Interviewer: An arginine projects from a loop between two strands of our target, ferrous iron transport protein A from Eubacteriales. The target sequence is: MELGLDAMAPGQRGRIATLVGSGPMARRLGDLGFVQGTGITCLYRSPAGDPTAYGIRGTVIALRKQDAARVRVRL

The starting antibody Fv is: VH: QVQLQQSGPELVKPGVSVKISCKASGYDFGIHSMYWVKQRPGQGLEWIGWILPGLGLTKYNEKFKGKATLTADTSSSTASMQLSSLTSEDSAVYFCARNKNGGMAYWGQGTSVTVSS VL: DIVLTQSPASLAVSLGQRATISCRASESVSDDDDTNLNWYQQKPGQPPKLLIYRASYLASGIPARFSGSGSRTDFTLTINPVEADDVATYYCQQSDFSSVTFGSGTKLEIK

Here is the predicted structure of the unmutated complex.
Amino acid sequence: MELGLDAMAPGQRGRIATLVGSGPMARRLGDLGFVQGTGITCLYRSPAGDPTAYGIRGTVIALRKQDAARVRVRL
Amino acid sequence: QVQLQQSGPELVKPGVSVKISCKASGYDFGIHSMYWVKQRPGQGLEWIGWILPGLGLTKYNEKFKGKATLTADTSSSTASMQLSSLTSEDSAVYFCARNKNGGMAYWGQGTSVTVSS
Amino acid sequence: DIVLTQSPASLAVSLGQRATISCRASESVSDDDDTNLNWYQQKPGQPPKLLIYRASYLASGIPARFSGSGSRTDFTLTINPVEADDVATYYCQQSDFSSVTFGSGTKLEIK
């Protein structure tokens, strides 16, 4: 089943299905590896609920909920 | 343009601590993890750990737990590494680096630490 | 921890010839097209410079005479043709979000 990256819970693993939208942030996310088929792991969510740490292409990045919501993931 | 500017060389005595800084520019410092790498004279590269500045989240190579402490100050875009209880084994060049697409594409110039009696 | 074994430890290659450097991982660093095996060049007094990322992608600004190949546990960096500027030490490196490992290095010289 498919969900928004922002809805992934820490410990869950999946693969990128699609990236929604266009413009500078979408381009930036694509450059970080948010393209179809790339593996993604949700690693840690701030106690405040935002931002969240994700593992992608061997590195760790922080995304805010509004940016993560642009990304669809298949678990 | 991504740039990583490290603090200058350190000559220190055994048993003290030293703090090395890495000032980042040209990207959103809080989003990207920052890596630290050690290289002893004439030797290879050794990963120390990484820090994700926006969360303060860290991961250490087990070998460096208790030796290295990574911090970041997002207001100044500066990552720092403190090395404690220095011995001659800690004499090395230390690099900060940032990942892009799985590889460390951006490197600081290196900070030489020399521990001598 | 994944150990990366490079071979040879050093090699000498004539200008214009092909250099081949091997990197073998103690366990697979590939996961269904998700391979984070990188190659770096380092000259004395300088930081490492990224050449190849994700096994086979050429980093920005790197000449096409550098190429990478391989999967799972066996990886190769190829320099063809070798030029005088290529005298350096070469490192392979793997990473996932929990650990980073470098190979022992391969020193390239012109003979």

How do they meet?

Designer: That arginine, Arg57, lies between the antibody's chains. The heavy chain pairs backbones with the strand from Thr59 to Ala62, while the light chain reaches Arg15, Thr41 and Leu43. All structures here are modelled, and all outcomes are predicted from them rather than measured. Numbering runs sequentially along each chain, and residues without a chain label are the target's.

Interviewer: With the start as our reference, what do heavy-chain L52E and light-chain D96S and F97S do?

Designer: The mutant ranks far lower, with no reliable pose. Heavy-chain Leu52 originally rests against Ala53 and Val60 through Ala62, and light-chain Phe97 against Thr41, Leu43 and Gly55. Charged or polar replacements plausibly suit these largely nonpolar patches poorly.

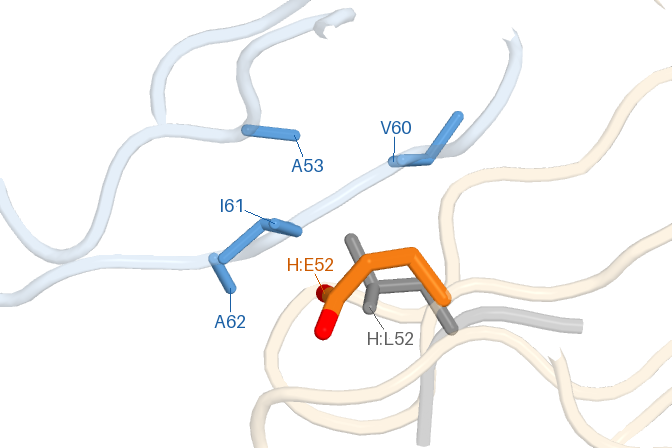
Heavy-chain L52E, old side chain gray and new orange, with target Ala53, Val60, Ile61 and Ala62 in blue. These views use one predicted model apiece and draw its polar contacts as dashes; the text follows the consensus of the predictions, so the two can differ.

Interviewer: And heavy-chain L52M and G102R with light-chain F97L?

Designer: Far less likely to bind, by the model, which cannot place it confidently. Two replacements stay hydrophobic but change shape. The other puts a bulky positive charge where heavy-chain Gly102 grazes Arg57. Any could be responsible.

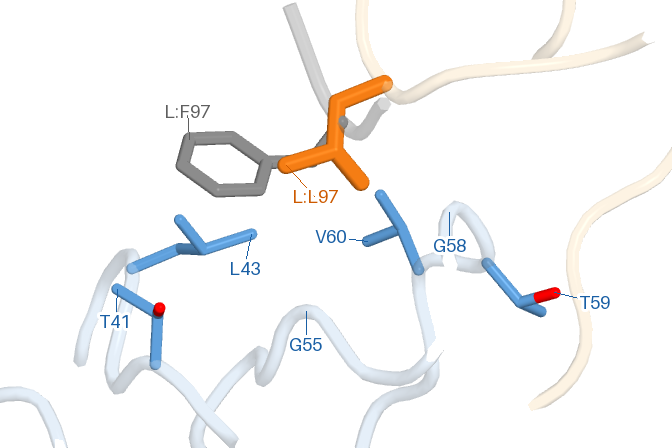
Light-chain F97L with target Thr41, Leu43 and Gly55.

Interviewer: What about heavy-chain S33A, L55F and N101L?

Designer: It is far inferior by the score. Heavy-chain Ser33's hydrogen bonds to Thr59 and Val60 disappear, as does heavy-chain Asn101's to Arg57. Heavy-chain Phe55 reaches Ala62 but leaves Tyr44. The lost bonds may contribute.

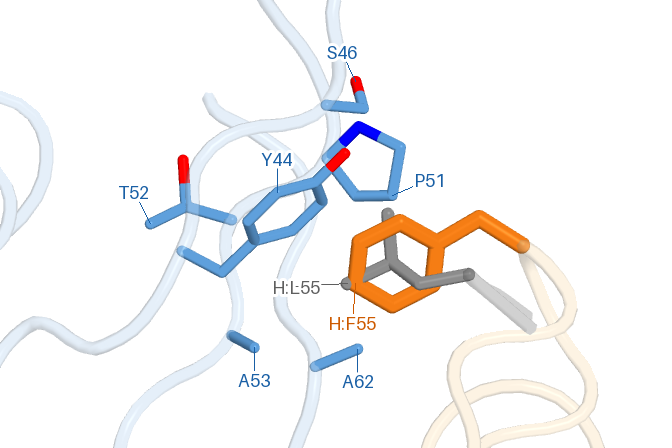
Heavy-chain L55F with target Tyr44, Ser46, Pro51, Ala53 and Ala62.

Interviewer: Heavy-chain N101M with light-chain N36D and R54Y?

Designer: This ranks lower. Light-chain Asp36 gains a salt bridge to Arg57, and light-chain Tyr54 removes a like charge beside it, but heavy-chain Met101 trades the Arg57 hydrogen bond for contact with Gly33. Better charge matching does not carry this combination.

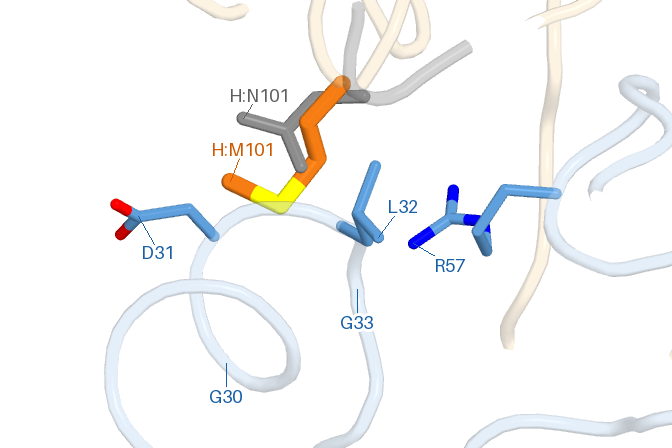
Heavy-chain N101M with target Gly33 and Arg57.

Interviewer: How do heavy-chain L52Y and G54F fare with light-chain F97V?

Designer: They rank far lower, and no dependable complex emerges. Aromatic rings replace the leucine against Ala53 and Val60 and the glycine near Pro51, so crowding in heavy-chain CDR2 is a reasonable guess.

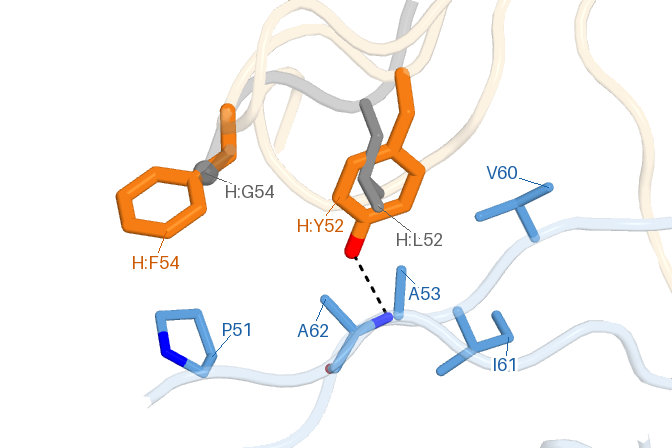
Heavy-chain L52Y and G54F with target Pro51, Ala53 and Val60.

Interviewer: Light-chain S30D, N36L and F97P?

Designer: By the model, binding is less likely. Light-chain Pro97 meets Val60 instead of Thr41, Leu43 and Gly55. Hydrogen bonds to Thr59, Gly58 and Arg15 go too, perhaps outweighing a new salt bridge to Arg13 and a backbone bond to Arg57.

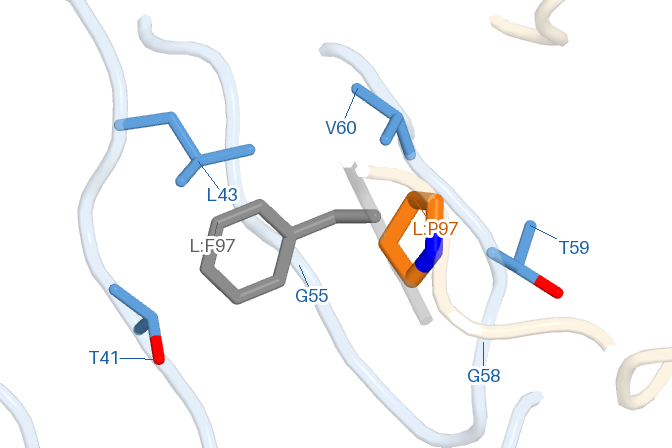
Light-chain F97P with target Thr41, Leu43, Gly55 and Val60.

Interviewer: What of heavy-chain Y35S and L57P with light-chain N36H?

Designer: The mutant falls far below the reference. Heavy-chain Ser35 loses the tyrosine's hydrogen bond to Thr59, presumably being too short. Heavy-chain Pro57 still meets Tyr44, though proline may strain the backbone, and light-chain His36 keeps Arg57 but loses Gly58.

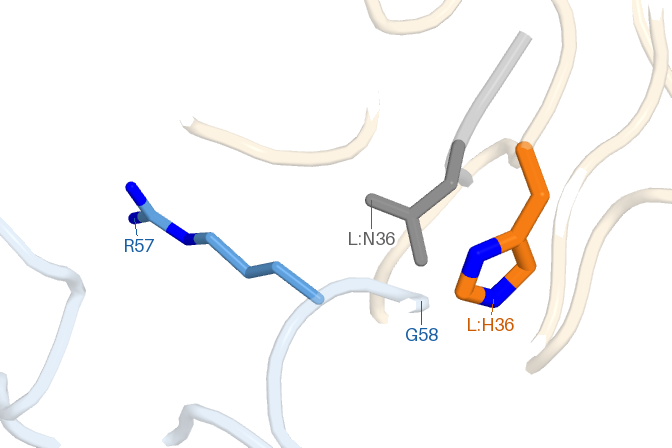
Light-chain N36H with target Arg57 and Gly58.

Interviewer: Heavy-chain G54A with light-chain N36L and D96Y?

Designer: It ranks about level, so the reference stays. Light-chain Leu36 lies against Arg57 and Gly58 as asparagine does, and light-chain Tyr96 makes no lasting contact. New packing on Ala62 by heavy-chain Ile31 may offset lost hydrogen bonds to Arg15 and Gly58.

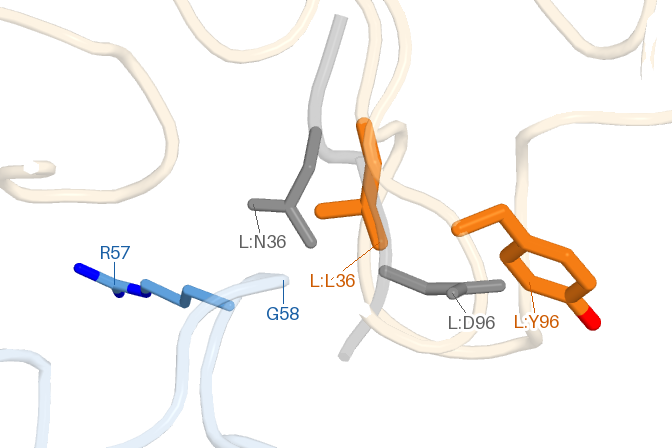
Light-chain N36L and D96Y with target Arg57 and Gly58.

Interviewer: And heavy-chain I31L and N101M with light-chain F97V?

Designer: The score is essentially unchanged, and these are not kept. Heavy-chain Leu31 retains the backbone bond to Ala62 and adds packing there. Heavy-chain Met101 leaves Arg57 for target Asp31, while light-chain Val97 covers Leu43 and Val60. These positions apparently allow some variation.

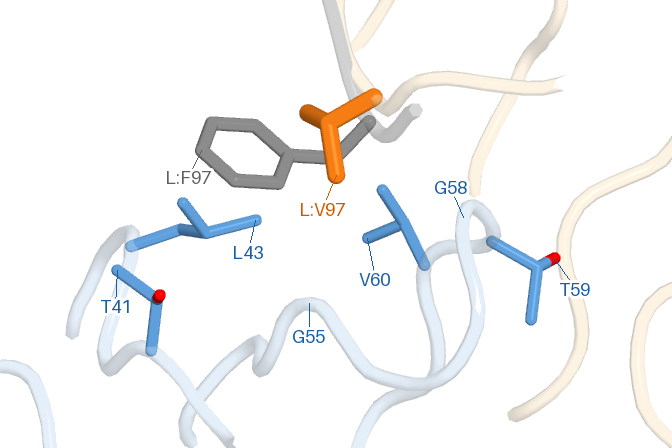
Light-chain F97V with target Thr41, Leu43 and Val60.

Interviewer: What happens with heavy-chain G54A and light-chain D32G and S98Y?

Designer: This ranks higher and becomes the reference. Light-chain Gly32 gives up a salt bridge to Arg15, and the new alanine and tyrosine only brush the target. The benefit may be indirect: heavy-chain Ile31 settles against Ala62, and light-chain Phe97 extends to Ile56 and Gly58.

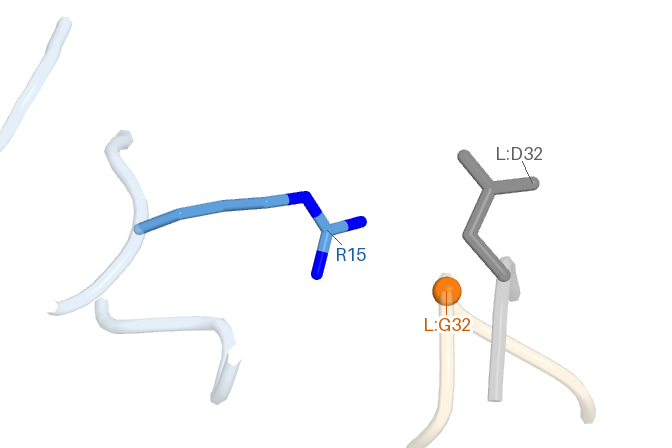
Light-chain D32G with target Arg15.

Interviewer: From there, heavy-chain S33A with light-chain N36L and F97S?

Designer: About as likely to bind, by the model, so the reference holds. Heavy-chain Ala33 keeps the backbone pairing with Val60 without serine's extra hydrogen bond. Light-chain Ser97 loses the ring's contacts, but light-chain Tyr98 now engages Gly55 and Gly58, possibly compensating.

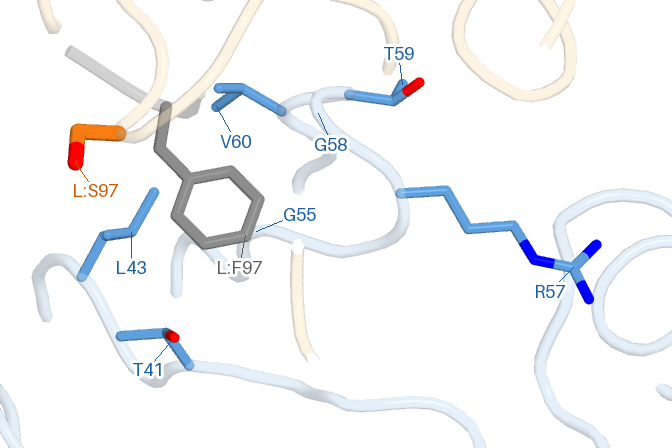
Light-chain F97S with target Thr41, Leu43, Gly55 and Gly58.

Interviewer: Heavy-chain W50I and N99L with light-chain D34S?

Designer: That is inferior by the score. Heavy-chain Ile50 and Leu99 preserve contact with Val60 and Thr59 respectively. However, the light chain loses hydrogen bonds from its Asp34 and Ser95 to the backbones of target Gly39 and Gly58, which may explain the drop.

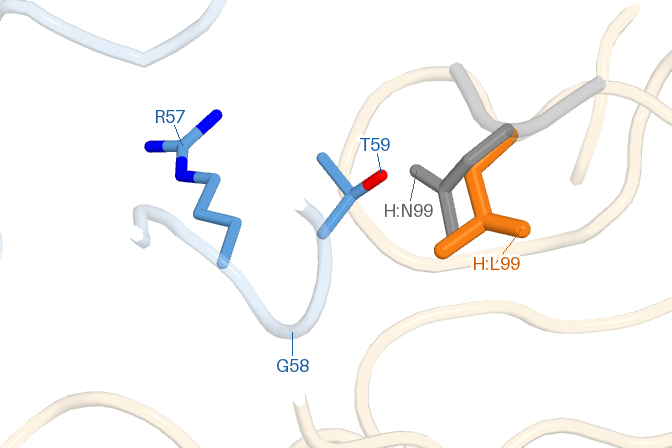
Heavy-chain N99L with target Arg57, Gly58 and Thr59.

Interviewer: How about heavy-chain S33M and L55F with light-chain D34L?

Designer: It ranks far lower, and its placement is uncertain. Methionine may be too large where heavy-chain Ser33 bonds to the Val60 backbone, and leucine cannot reproduce light-chain Asp34's side-chain bond to Gly39. Both mutants carrying heavy-chain L55F fare badly, though neither isolates it.

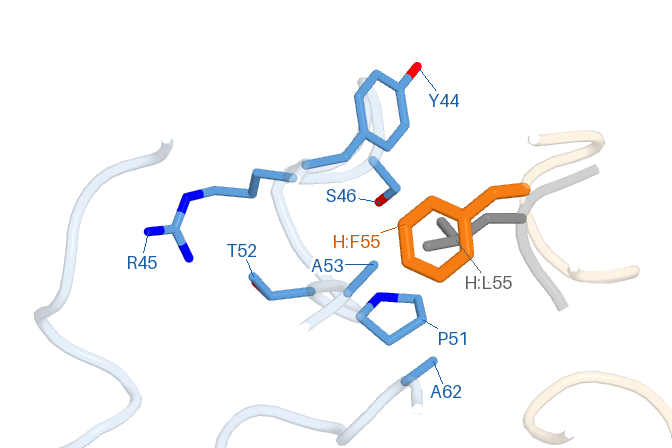
Heavy-chain L55F with target Tyr44, Ser46, Pro51 and Ala53.

Interviewer: Heavy-chain G30A with light-chain N36L and D96Y?

Designer: The model finds this more likely to bind, making it the reference. Light-chain Leu36 adds Gly58 to its Arg57 contact, and light-chain Asp33 forms a salt bridge with Arg15, although hydrogen bonds to Gly39 and Gly58 go. The other replacements make no stable contact. The same light-chain pair appears in an earlier, neutral mutant, so context seems to matter.

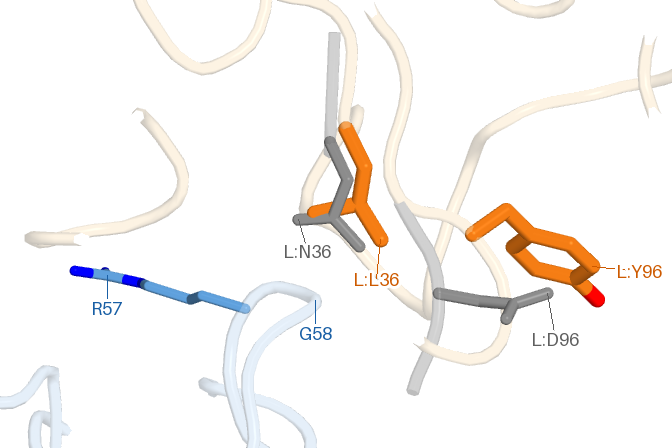
Light-chain N36L and D96Y with target Arg57 and Gly58.

Interviewer: And heavy-chain A105K with light-chain S30I and Y57F?

Designer: Superior by the score, and all are kept. None of these positions holds a target contact before or after, so direct interactions do not explain it. Elsewhere, heavy-chain Leu57 regains Tyr44, and light-chain Tyr98 meets Thr41 and bonds to the Gly55 backbone.

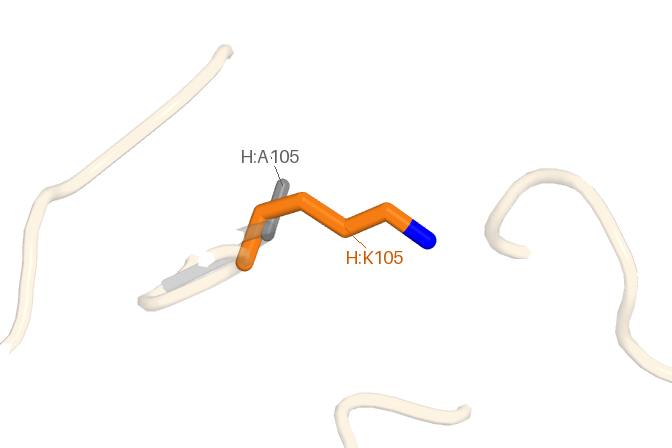
Heavy-chain A105K, with no target residue near enough to draw.

Interviewer: Which design is best overall?

Designer: That one, which ranks far above the start and has a confidently predicted interface. It carries heavy-chain G30A, G54A and A105K, and light-chain S30I, D32G, N36L, Y57F, D96Y and S98Y. Its sequence is: VH: QVQLQQSGPELVKPGVSVKISCKASGYDFAIHSMYWVKQRPGQGLEWIGWILPALGLTKYNEKFKGKATLTADTSSSTASMQLSSLTSEDSAVYFCARNKNGGMKYWGQGTSVTVSS VL: DIVLTQSPASLAVSLGQRATISCRASESVIDGDDTLLNWYQQKPGQPPKLLIYRASFLASGIPARFSGSGSRTDFTLTINPVEADDVATYYCQQSYFYSVTFGSGTKLEIK

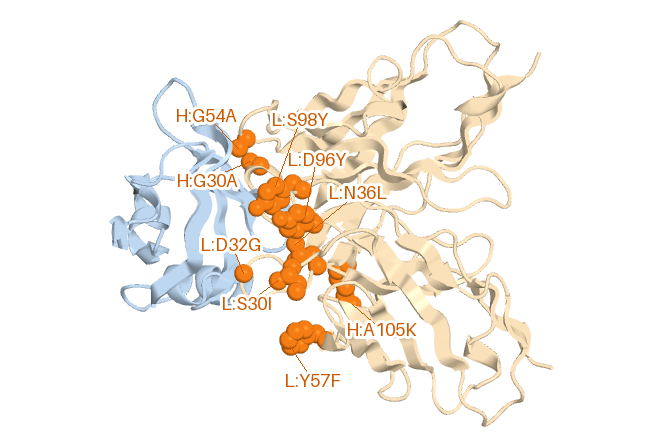
The final complex, target pale blue and binder pale orange, with side chains that differ from the start as orange spheres.

Interviewer: So what does this target want?

Designer: The predictions favor backbone pairing from heavy-chain Ile31 and a small heavy-chain residue 33 to Ala62 and Val60, with heavy-chain Tyr35 hydrogen-bonding to Thr59. Hydrophobic heavy-chain Trp50, Leu52, Leu55 and Leu57 cover the surface from Val60 to Tyr44.

They also favor a hydrophobic light-chain CDR3 residue near Leu43, initially light-chain Phe97 and finally light-chain Tyr98, which adds hydrogen bonds. Acidic light-chain Asp31, Asp33 and Asp34 pair with Arg13, Arg15 and Arg57 respectively, and light-chain Leu36 rests against Arg57.

They disfavor combinations that replace heavy-chain Leu52 or Tyr35, or put bulky side chains at heavy-chain positions 33, 54 or 102, or a ring at heavy-chain 55. Because every mutant combines replacements, each of these preferences remains an inference.